# Shaping a nanobody against a Halococcus DUF2795 protein

The surface this nanobody covers is a helical patch of mixed nonpolar and polar side chains, bordered by a loop near the start of the chain. It belongs to a DUF2795 domain-containing protein from Halococcus.

Target sequence: MQEVKLGRIAPVLAELEYPISREAVVDQLGETTVLLADGKVNFGDLIDEANEETFDSHDSLLLETMNLLPRHAVGEPYQSEGEG

Starting nanobody: QVQLQESGGGLVAAGGSLRLSCAASGNTSRIFATGWYRQAPGKERELVASISREGNITYADSVKGRFTISRDNAKNTVYLAMASLKPEDTAVYYCAAFYTDPDYSEELYDDDGFYWGQGTQVTVSS

Backbone model:
């Protein structure tokens, strides 16, 4: 099982061969845990939420990863309310 | 690290338009993508639109054809042009930047991840 900090997910995704199907991403990275500011998420579970069936490039998969993450524990939704 | 400054929210009548701005400052070379998210009371935060460094764009189905995301790299600013606004678009809109090492170096920054703006209220009256 691999653990990857969120900010370092880009190199992990760069090792995939594109274009790649969502199913193949889940198959290859389903055991990867992404460490978030306030928790963690299984990457396979995250990408299973995607509507895209195929990712044409590293950029497109990374963008979809970003798009999906804020439903999870990636930090506070705002910076100034009572935080410091 | 990076700071995000949002502007452009407000009260607008149904059918109206607003343009939100998200100006980034600090070490902006590490921003991979910037997105707009929104959260209505009692609902989960949802993606509205995002744009990557290479120009890939995503829109939520609920806003396709009405909202446009764009970027001015010279100003480090991402815009969300909202047209044909509906009461269901009422929410706090958050700018977020996904901040990562553009060269995939493992050593330079401990603060990779998401940076969020403060949120700006958009209220659409019927």

Every structure and outcome here comes from computer prediction, and none from a laboratory measurement. Residues are numbered sequentially along each chain, without an antibody numbering scheme. All changes are in the binder, and each trial builds on the best design so far and is compared with it.

## F32L+F98V+Y109F

Binder Phe32 in CDR1 rests on target Asp59, Leu62 and Leu63. In CDR3, Phe98 meets target Leu6, Leu62 and Met66, while Tyr109 grazes target Arg8. What happens when both phenylalanines shrink and the tyrosine loses its hydroxyl?

The changes are expected to hurt badly, and no reliable binding arrangement emerges. Removing two rings probably leaves the nonpolar patch poorly covered.

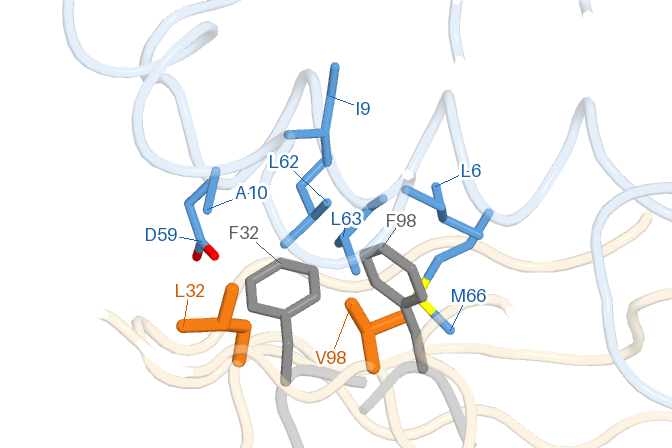
F98V+F32L near target Leu6, Leu62, Leu63 and Met66, with old side chains gray, new ones orange and target residues blue. Each close-up shows one of several predicted models, with close polar atoms joined by dashes; only those that persist from model to model count as bonds in the text.

## N56R+L108Y+Y109D

Binder Asn56 in CDR2 hydrogen-bonds to target Asp59, while binder Leu108 and Tyr109 make little or no contact. How do arginine, tyrosine and aspartate compare?

They are expected to make little difference and are not kept. Arg56 forms salt bridges with target Asp56 and Asp59, and Tyr108 meets target Gly7 and Arg8. Losses elsewhere, including binder Tyr104's hydrogen bond to target His58, may offset these gains.

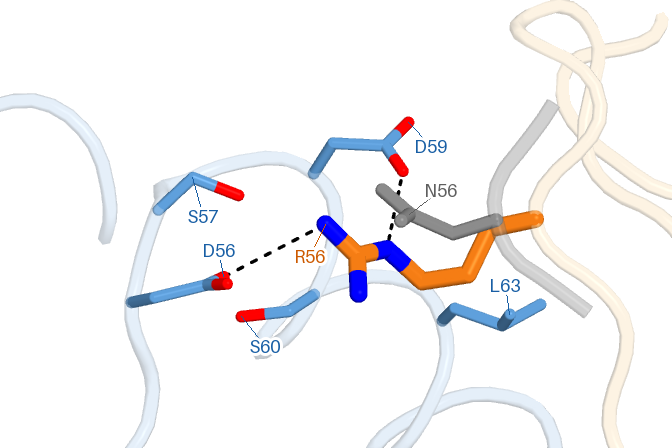
N56R beside target Asp56, Asp59, Ser60 and Leu63.

## A33R+Y99E

Binder Ala33 in CDR1 touches target Met66, and Tyr99 in CDR3 has no lasting contact. What does a charge at each position do?

This pair is expected to hurt severely, leaving the binder without a dependable placement. A long, charged arginine may fit poorly where a methyl group meets methionine.

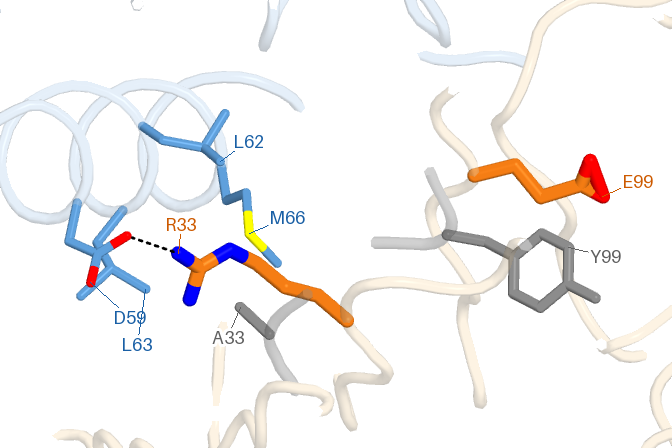
A33R+Y99E with target Asp59, Leu62, Leu63 and Met66.

## N56T+T58K

In CDR2, Asn56 and Thr58 hydrogen-bond to target Asp59 and Asn67, respectively. What if they become threonine and lysine?

The exchange is expected to hurt. Thr56 keeps the bond to target Asp59, while Lys58 leaves Asn67 for salt bridges with target Glu52 and Glu64. These may not repay the lost hydrogen bonds, which include one from binder Tyr37 to the backbone of target Met66.

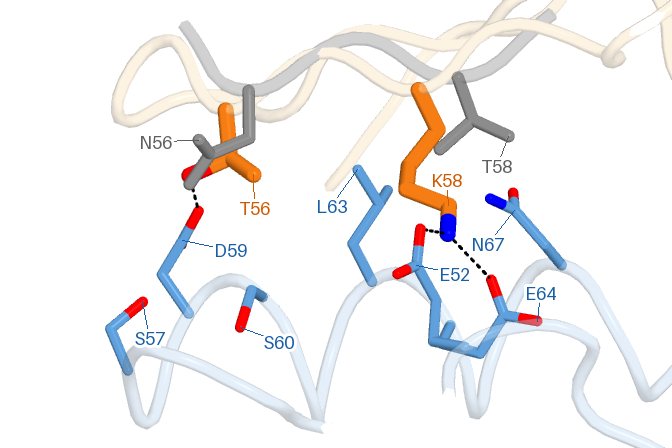
T58K+N56T near target Glu52, Asp59, Glu64 and Asn67.

## F98Y+Y109D+G113N

Binder Phe98 lies against target Leu6, Leu62 and Met66, while binder Tyr109 and Gly113 only brush the target's Leu6 to Arg8 loop. What follows from making all three more polar?

Together they are expected to help, and this becomes the best design so far. The binder shifts: Tyr98 lies along target Leu63, Met66 and Asn67, hydrogen-bonding to the last. Asn113 meets target Leu6, and Asp109 has no stable contact. A ring with a polar tip plausibly suits this mixed surface, though its contribution is not isolated.

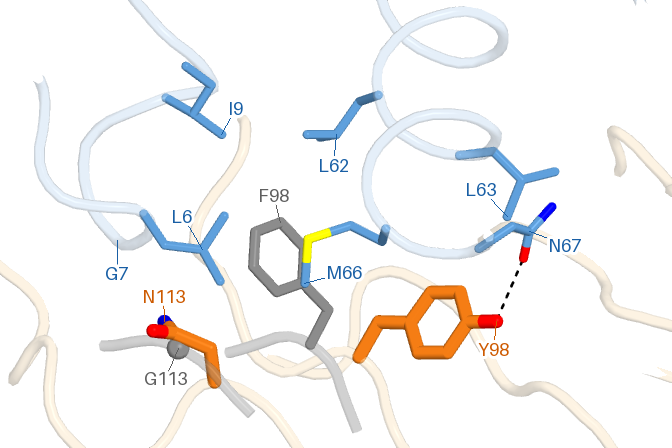
F98Y+G113N with target Leu6, Leu63, Met66 and Asn67.

## S50P+S52Y

The CDR2 serines Ser50 and Ser52 hydrogen-bond to target Asn67 and Asp59, respectively. How do proline and tyrosine fare in their place?

They are expected to hurt. Pro50 meets target Leu63 and Tyr52 meets target Leu62, but both hydrogen bonds vanish, and the binder moves so that its Phe32 loses contact. Small polar residues may let this face sit closer.

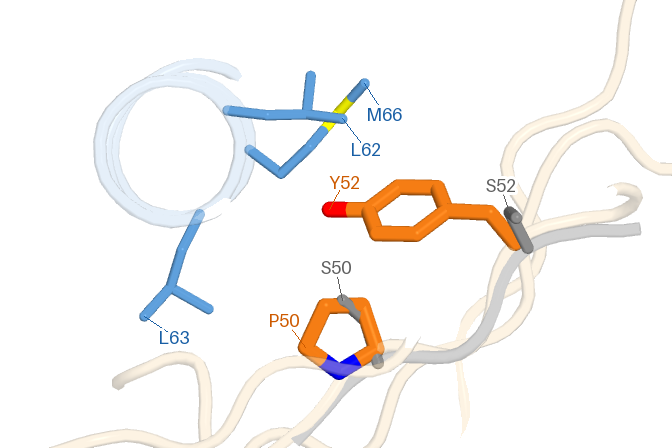
S52Y+S50P near target Leu62, Leu63 and Met66, with the old binder laid onto the new pose.

## S52G+Y98K+D111E

Binder Ser52 bonds to target Asp59, binder Tyr98 spans target Leu63, Met66 and Asn67, and Asp111 in CDR3 grazes target Ala37. What comes of glycine, lysine and glutamate here?

The combination is expected to hurt greatly. Lys98 still bonds to target Asn67 but covers less of the helix, suggesting that this bond alone is insufficient. Binder positions 52 and 56 also lose their bonds to target Asp59, and Glu111 finds no partner.

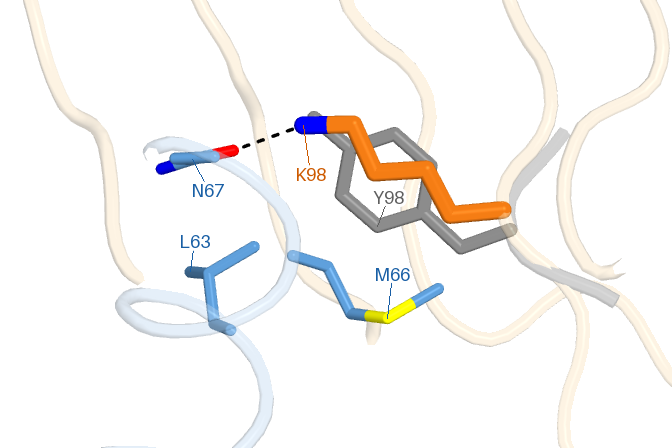
Y98K beside target Leu63, Met66 and Asn67.

## N56T+Y98F+F114W

Binder Asn56 and Tyr98 bond to target Asp59 and Asn67, while Phe114 in CDR3 covers target Met66, Leu69 and Pro70. What happens with threonine at 56, phenylalanine back at 98 and a larger ring at 114?

These changes are expected to hurt. Thr56 keeps its bond, but in the shifted complex Phe98 lacks the bond to target Asn67 and Trp114 misses target Leu69. Binder Trp116 also leaves target Pro70, perhaps displaced by the added bulk.

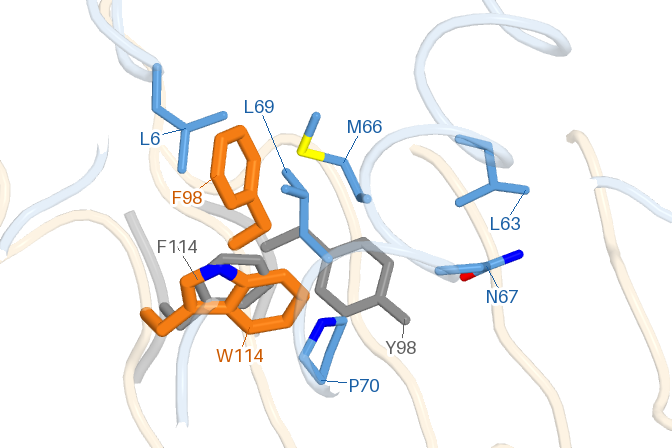
F114W+Y98F with target Leu6, Met66, Asn67, Leu69 and Pro70.

## N56T+Y98F+Y104G

Suppose the same replacements of the hydrogen-bonding Asn56 and Tyr98 come with glycine at binder Tyr104, which now has no persistent contact. What then?

This set is expected to hurt too. Phe98 returns to target Leu6, Leu62 and Met66, and Gly104 stays clear. Losing the bond to target Asn67 is a plausible cause, although N56T is also common to both trials.

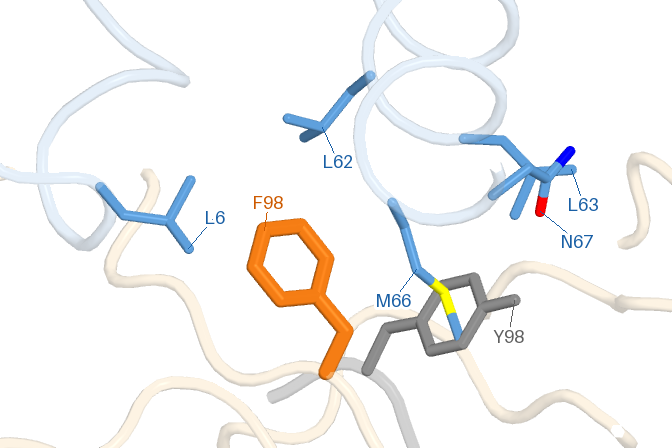
Y98F among target Leu6, Leu62, Leu63, Met66 and Asn67.

## F32V+E54F+Y98W

Binder Phe32 and Tyr98 cover the target helix between Asp59 and Asn67, and Glu54 in CDR2 sits near the like-charged target Asp59. What results from shrinking the first, enlarging the second and making the third aromatic?

Doing so is expected to hurt considerably. Trp98 reaches target Leu6, Ile9, Leu62, Thr65 and Met66 but not Asn67, and Val32 loses contact. These losses probably outweigh any relief from placing neutral Phe54 against target Asp59.

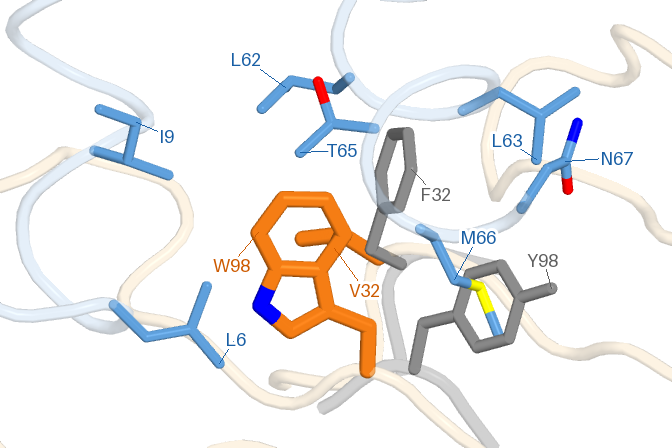
Y98W+F32V near target Leu6, Ile9, Leu62, Thr65 and Met66.

## E54G+D111L+F114S

Binder Glu54 adjoins target Asp59, binder Asp111 skims target Ala37, and binder Phe114 covers target Met66, Leu69 and Pro70. What if both acids and the ring go?

The trio is expected to hurt substantially. The binder shifts, and Leu111 gains target Lys5, Leu35, Leu36 and Ala37. However, Ser114 only brushes target Arg71, and binder Tyr98 loses its hydrogen bond. The new contacts apparently cannot replace the grip on the helix.

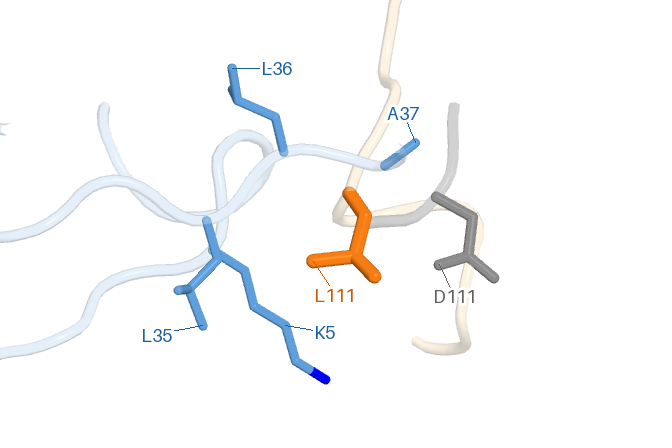
D111L by target Lys5, Leu35, Leu36 and Ala37, with the old binder laid onto the new pose.

## T100V+D101Y

In CDR3, Thr100 lightly touches target Gly7 and Leu62, and Asp101 has no regular partner. How do two less polar residues fare?

They are expected to help, and both join the best design so far. Val100 rests on target Met66, while Tyr101 lies against target Gly7 and forms a backbone-to-backbone hydrogen bond with it. Binder Asp103 and Glu106 gain backbone hydrogen bonds to target Arg8. Valine likely suits the nonpolar methionine, and the pair may settle CDR3 along the target loop.

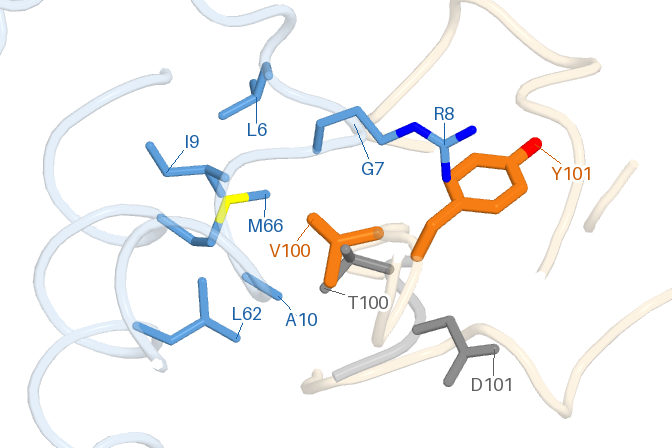
T100V+D101Y with target Gly7, Arg8, Leu62 and Met66.

## Y98A+V100L+F114M

Binder Tyr98, Val100 and Phe114 now all touch target Met66. What happens when both rings are replaced and the valine grows?

The result is expected to hurt markedly. Ala98 retains only target Met66, Met114 retains only target Val74, and Leu100 turns to target Leu6, Gly7, Ile9 and Ala10. Thinner coverage of the helix is the likely cost.

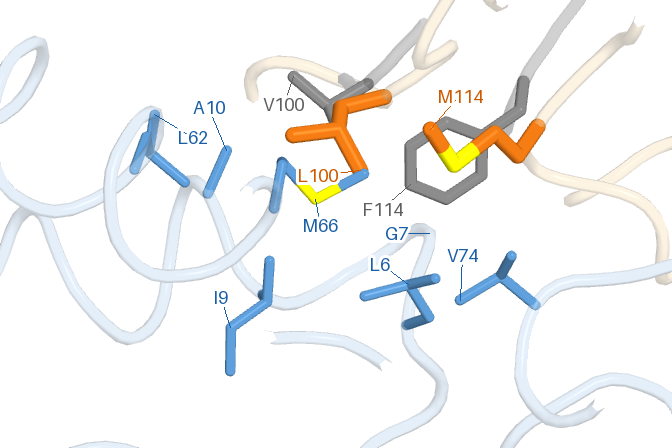
V100L+F114M near target Leu6, Ile9, Met66 and Val74.

## F32L+P102R+F114V

Binder Phe32 sits around target Leu62, binder Phe114 around target Pro70, and Pro102 in CDR3 grazes target Ala10 and Pro11. What do leucine at 32, arginine at 102 and valine at 114 bring?

They are expected to hurt badly, and the complex cannot be modelled with confidence. Smaller nonpolar residues may not substitute for the rings, and losing proline could also loosen CDR3.

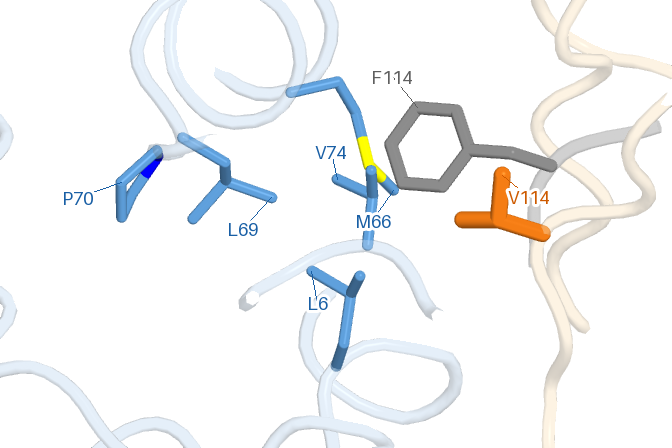
F114V with target Met66, Leu69, Pro70 and Val74.

## D103F+F114I

Binder Asp103 makes a backbone hydrogen bond to target Arg8, and binder Phe114 contacts target Met66, Leu69, Pro70 and Val74. What if one position gains a ring and the other loses it?

The trade is expected to hurt. Ile114 keeps only target Met66 and Pro70, Phe103 makes no lasting contact, and binder Tyr101 releases target Gly7. Looser contact with both helix and loop probably contributes.

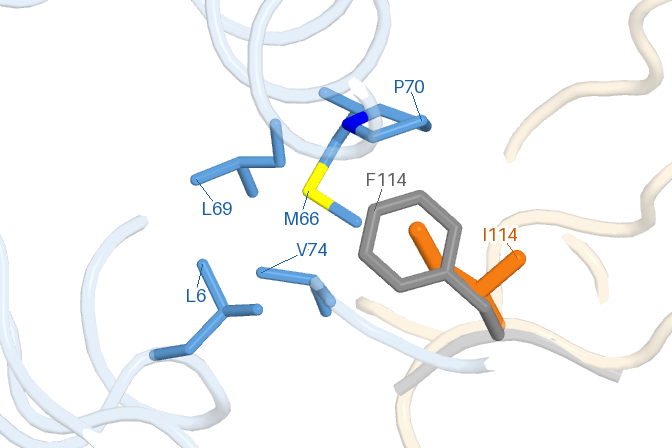
F114I beside target Met66, Leu69, Pro70 and Val74.

## F32W+Y98W+Y104I

Binder Phe32 and Tyr98 share target Leu63, while binder Tyr104 now leans on target Arg8 and Pro11. How do two tryptophans and an isoleucine compare?

They are expected to hurt a great deal. Trp32 keeps the same partners, but Trp98 touches only target Met66, and Ile104 trades packing for a backbone hydrogen bond to target Arg8. Larger rings seem to add no coverage here.

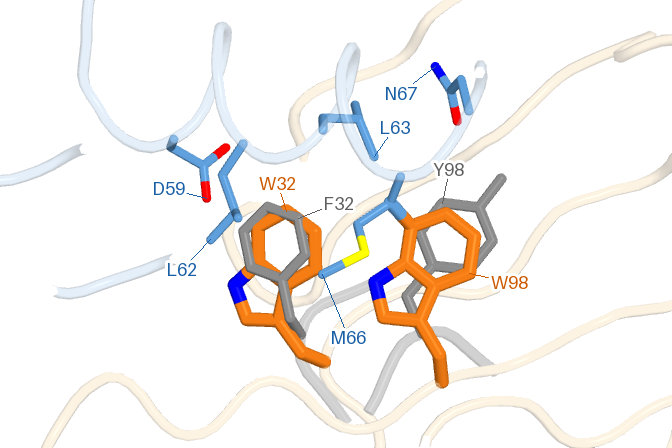
Y98W+F32W along target Asp59, Leu62, Leu63, Met66 and Asn67.

## Y98F+D103Y

Binder Tyr98 bonds to target Asn67, and binder Asp103 to target Arg8. What follows when the first loses its hydroxyl and the second becomes tyrosine?

This pairing is expected to hurt. Phe98 contacts target Leu6 and Met66, Tyr103 only skims target Pro11, and binder Tyr101 leaves target Gly7. Both trials with an aromatic at 103 lose that Gly7 contact, so the missing hydroxyl may be only part of the cause.

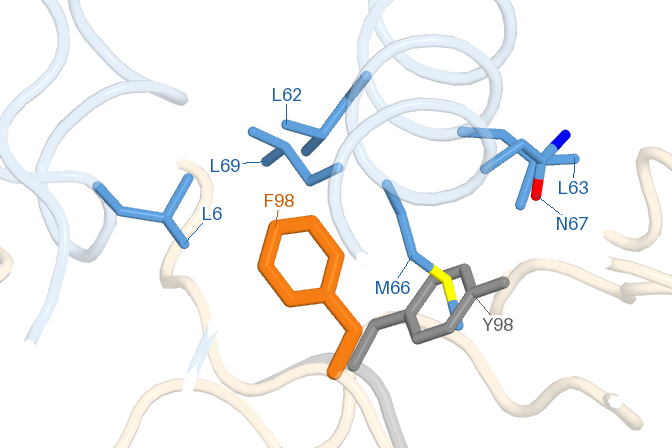
Y98F near target Leu6, Leu63, Met66 and Asn67.

## The resulting design and what the target wants

The best design overall carries F98Y+T100V+D101Y+Y109D+G113N. Together these changes are expected to help greatly relative to the start, though confidence in the predicted interface is moderate.

Final nanobody: QVQLQESGGGLVAAGGSLRLSCAASGNTSRIFATGWYRQAPGKERELVASISREGNITYADSVKGRFTISRDNAKNTVYLAMASLKPEDTAVYYCAAYYVYPDYSEELDDDDNFYWGQGTQVTVSS

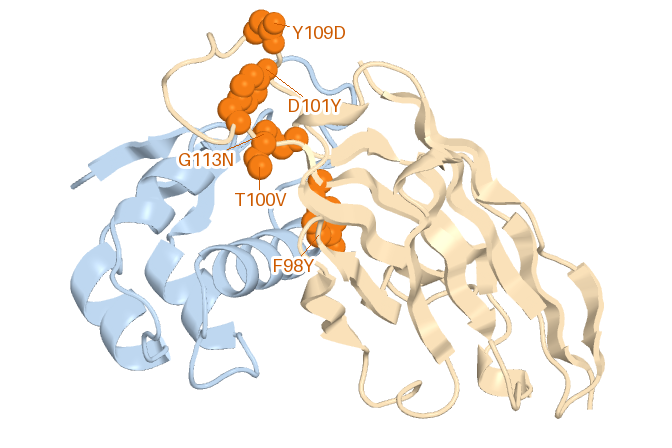
The whole final complex, with the target pale blue, the binder pale orange and side chains that differ from the start as orange spheres.

The predictions favor medium-sized aromatic rings along the target's helical patch: binder Phe32 over target Leu62 and Leu63, binder Tyr98 over target Met66 with a hydrogen bond to Asn67, and binder Phe114 against target Met66, Leu69, Pro70 and Val74. Beside these, they favor short polar CDR2 residues, with Ser52 and Asn56 bonding to target Asp59, and Ser50 and Thr58 to target Asn67.

In the rest of CDR3, the preferred design has a compact nonpolar Val100 on target Met66 and Asn113 on target Leu6. Its Tyr101, Asp103 and Glu106 make backbone hydrogen bonds with target Gly7 and Arg8.

The predictions disfavor combinations that shrink or enlarge the three rings, put a long charged residue at 33, replace the serines at 50 and 52, or make 103 aromatic. New salt bridges bring no predicted net gain in the combinations tried. Because every trial changes several residues, these preferences are inferences from groups of changes.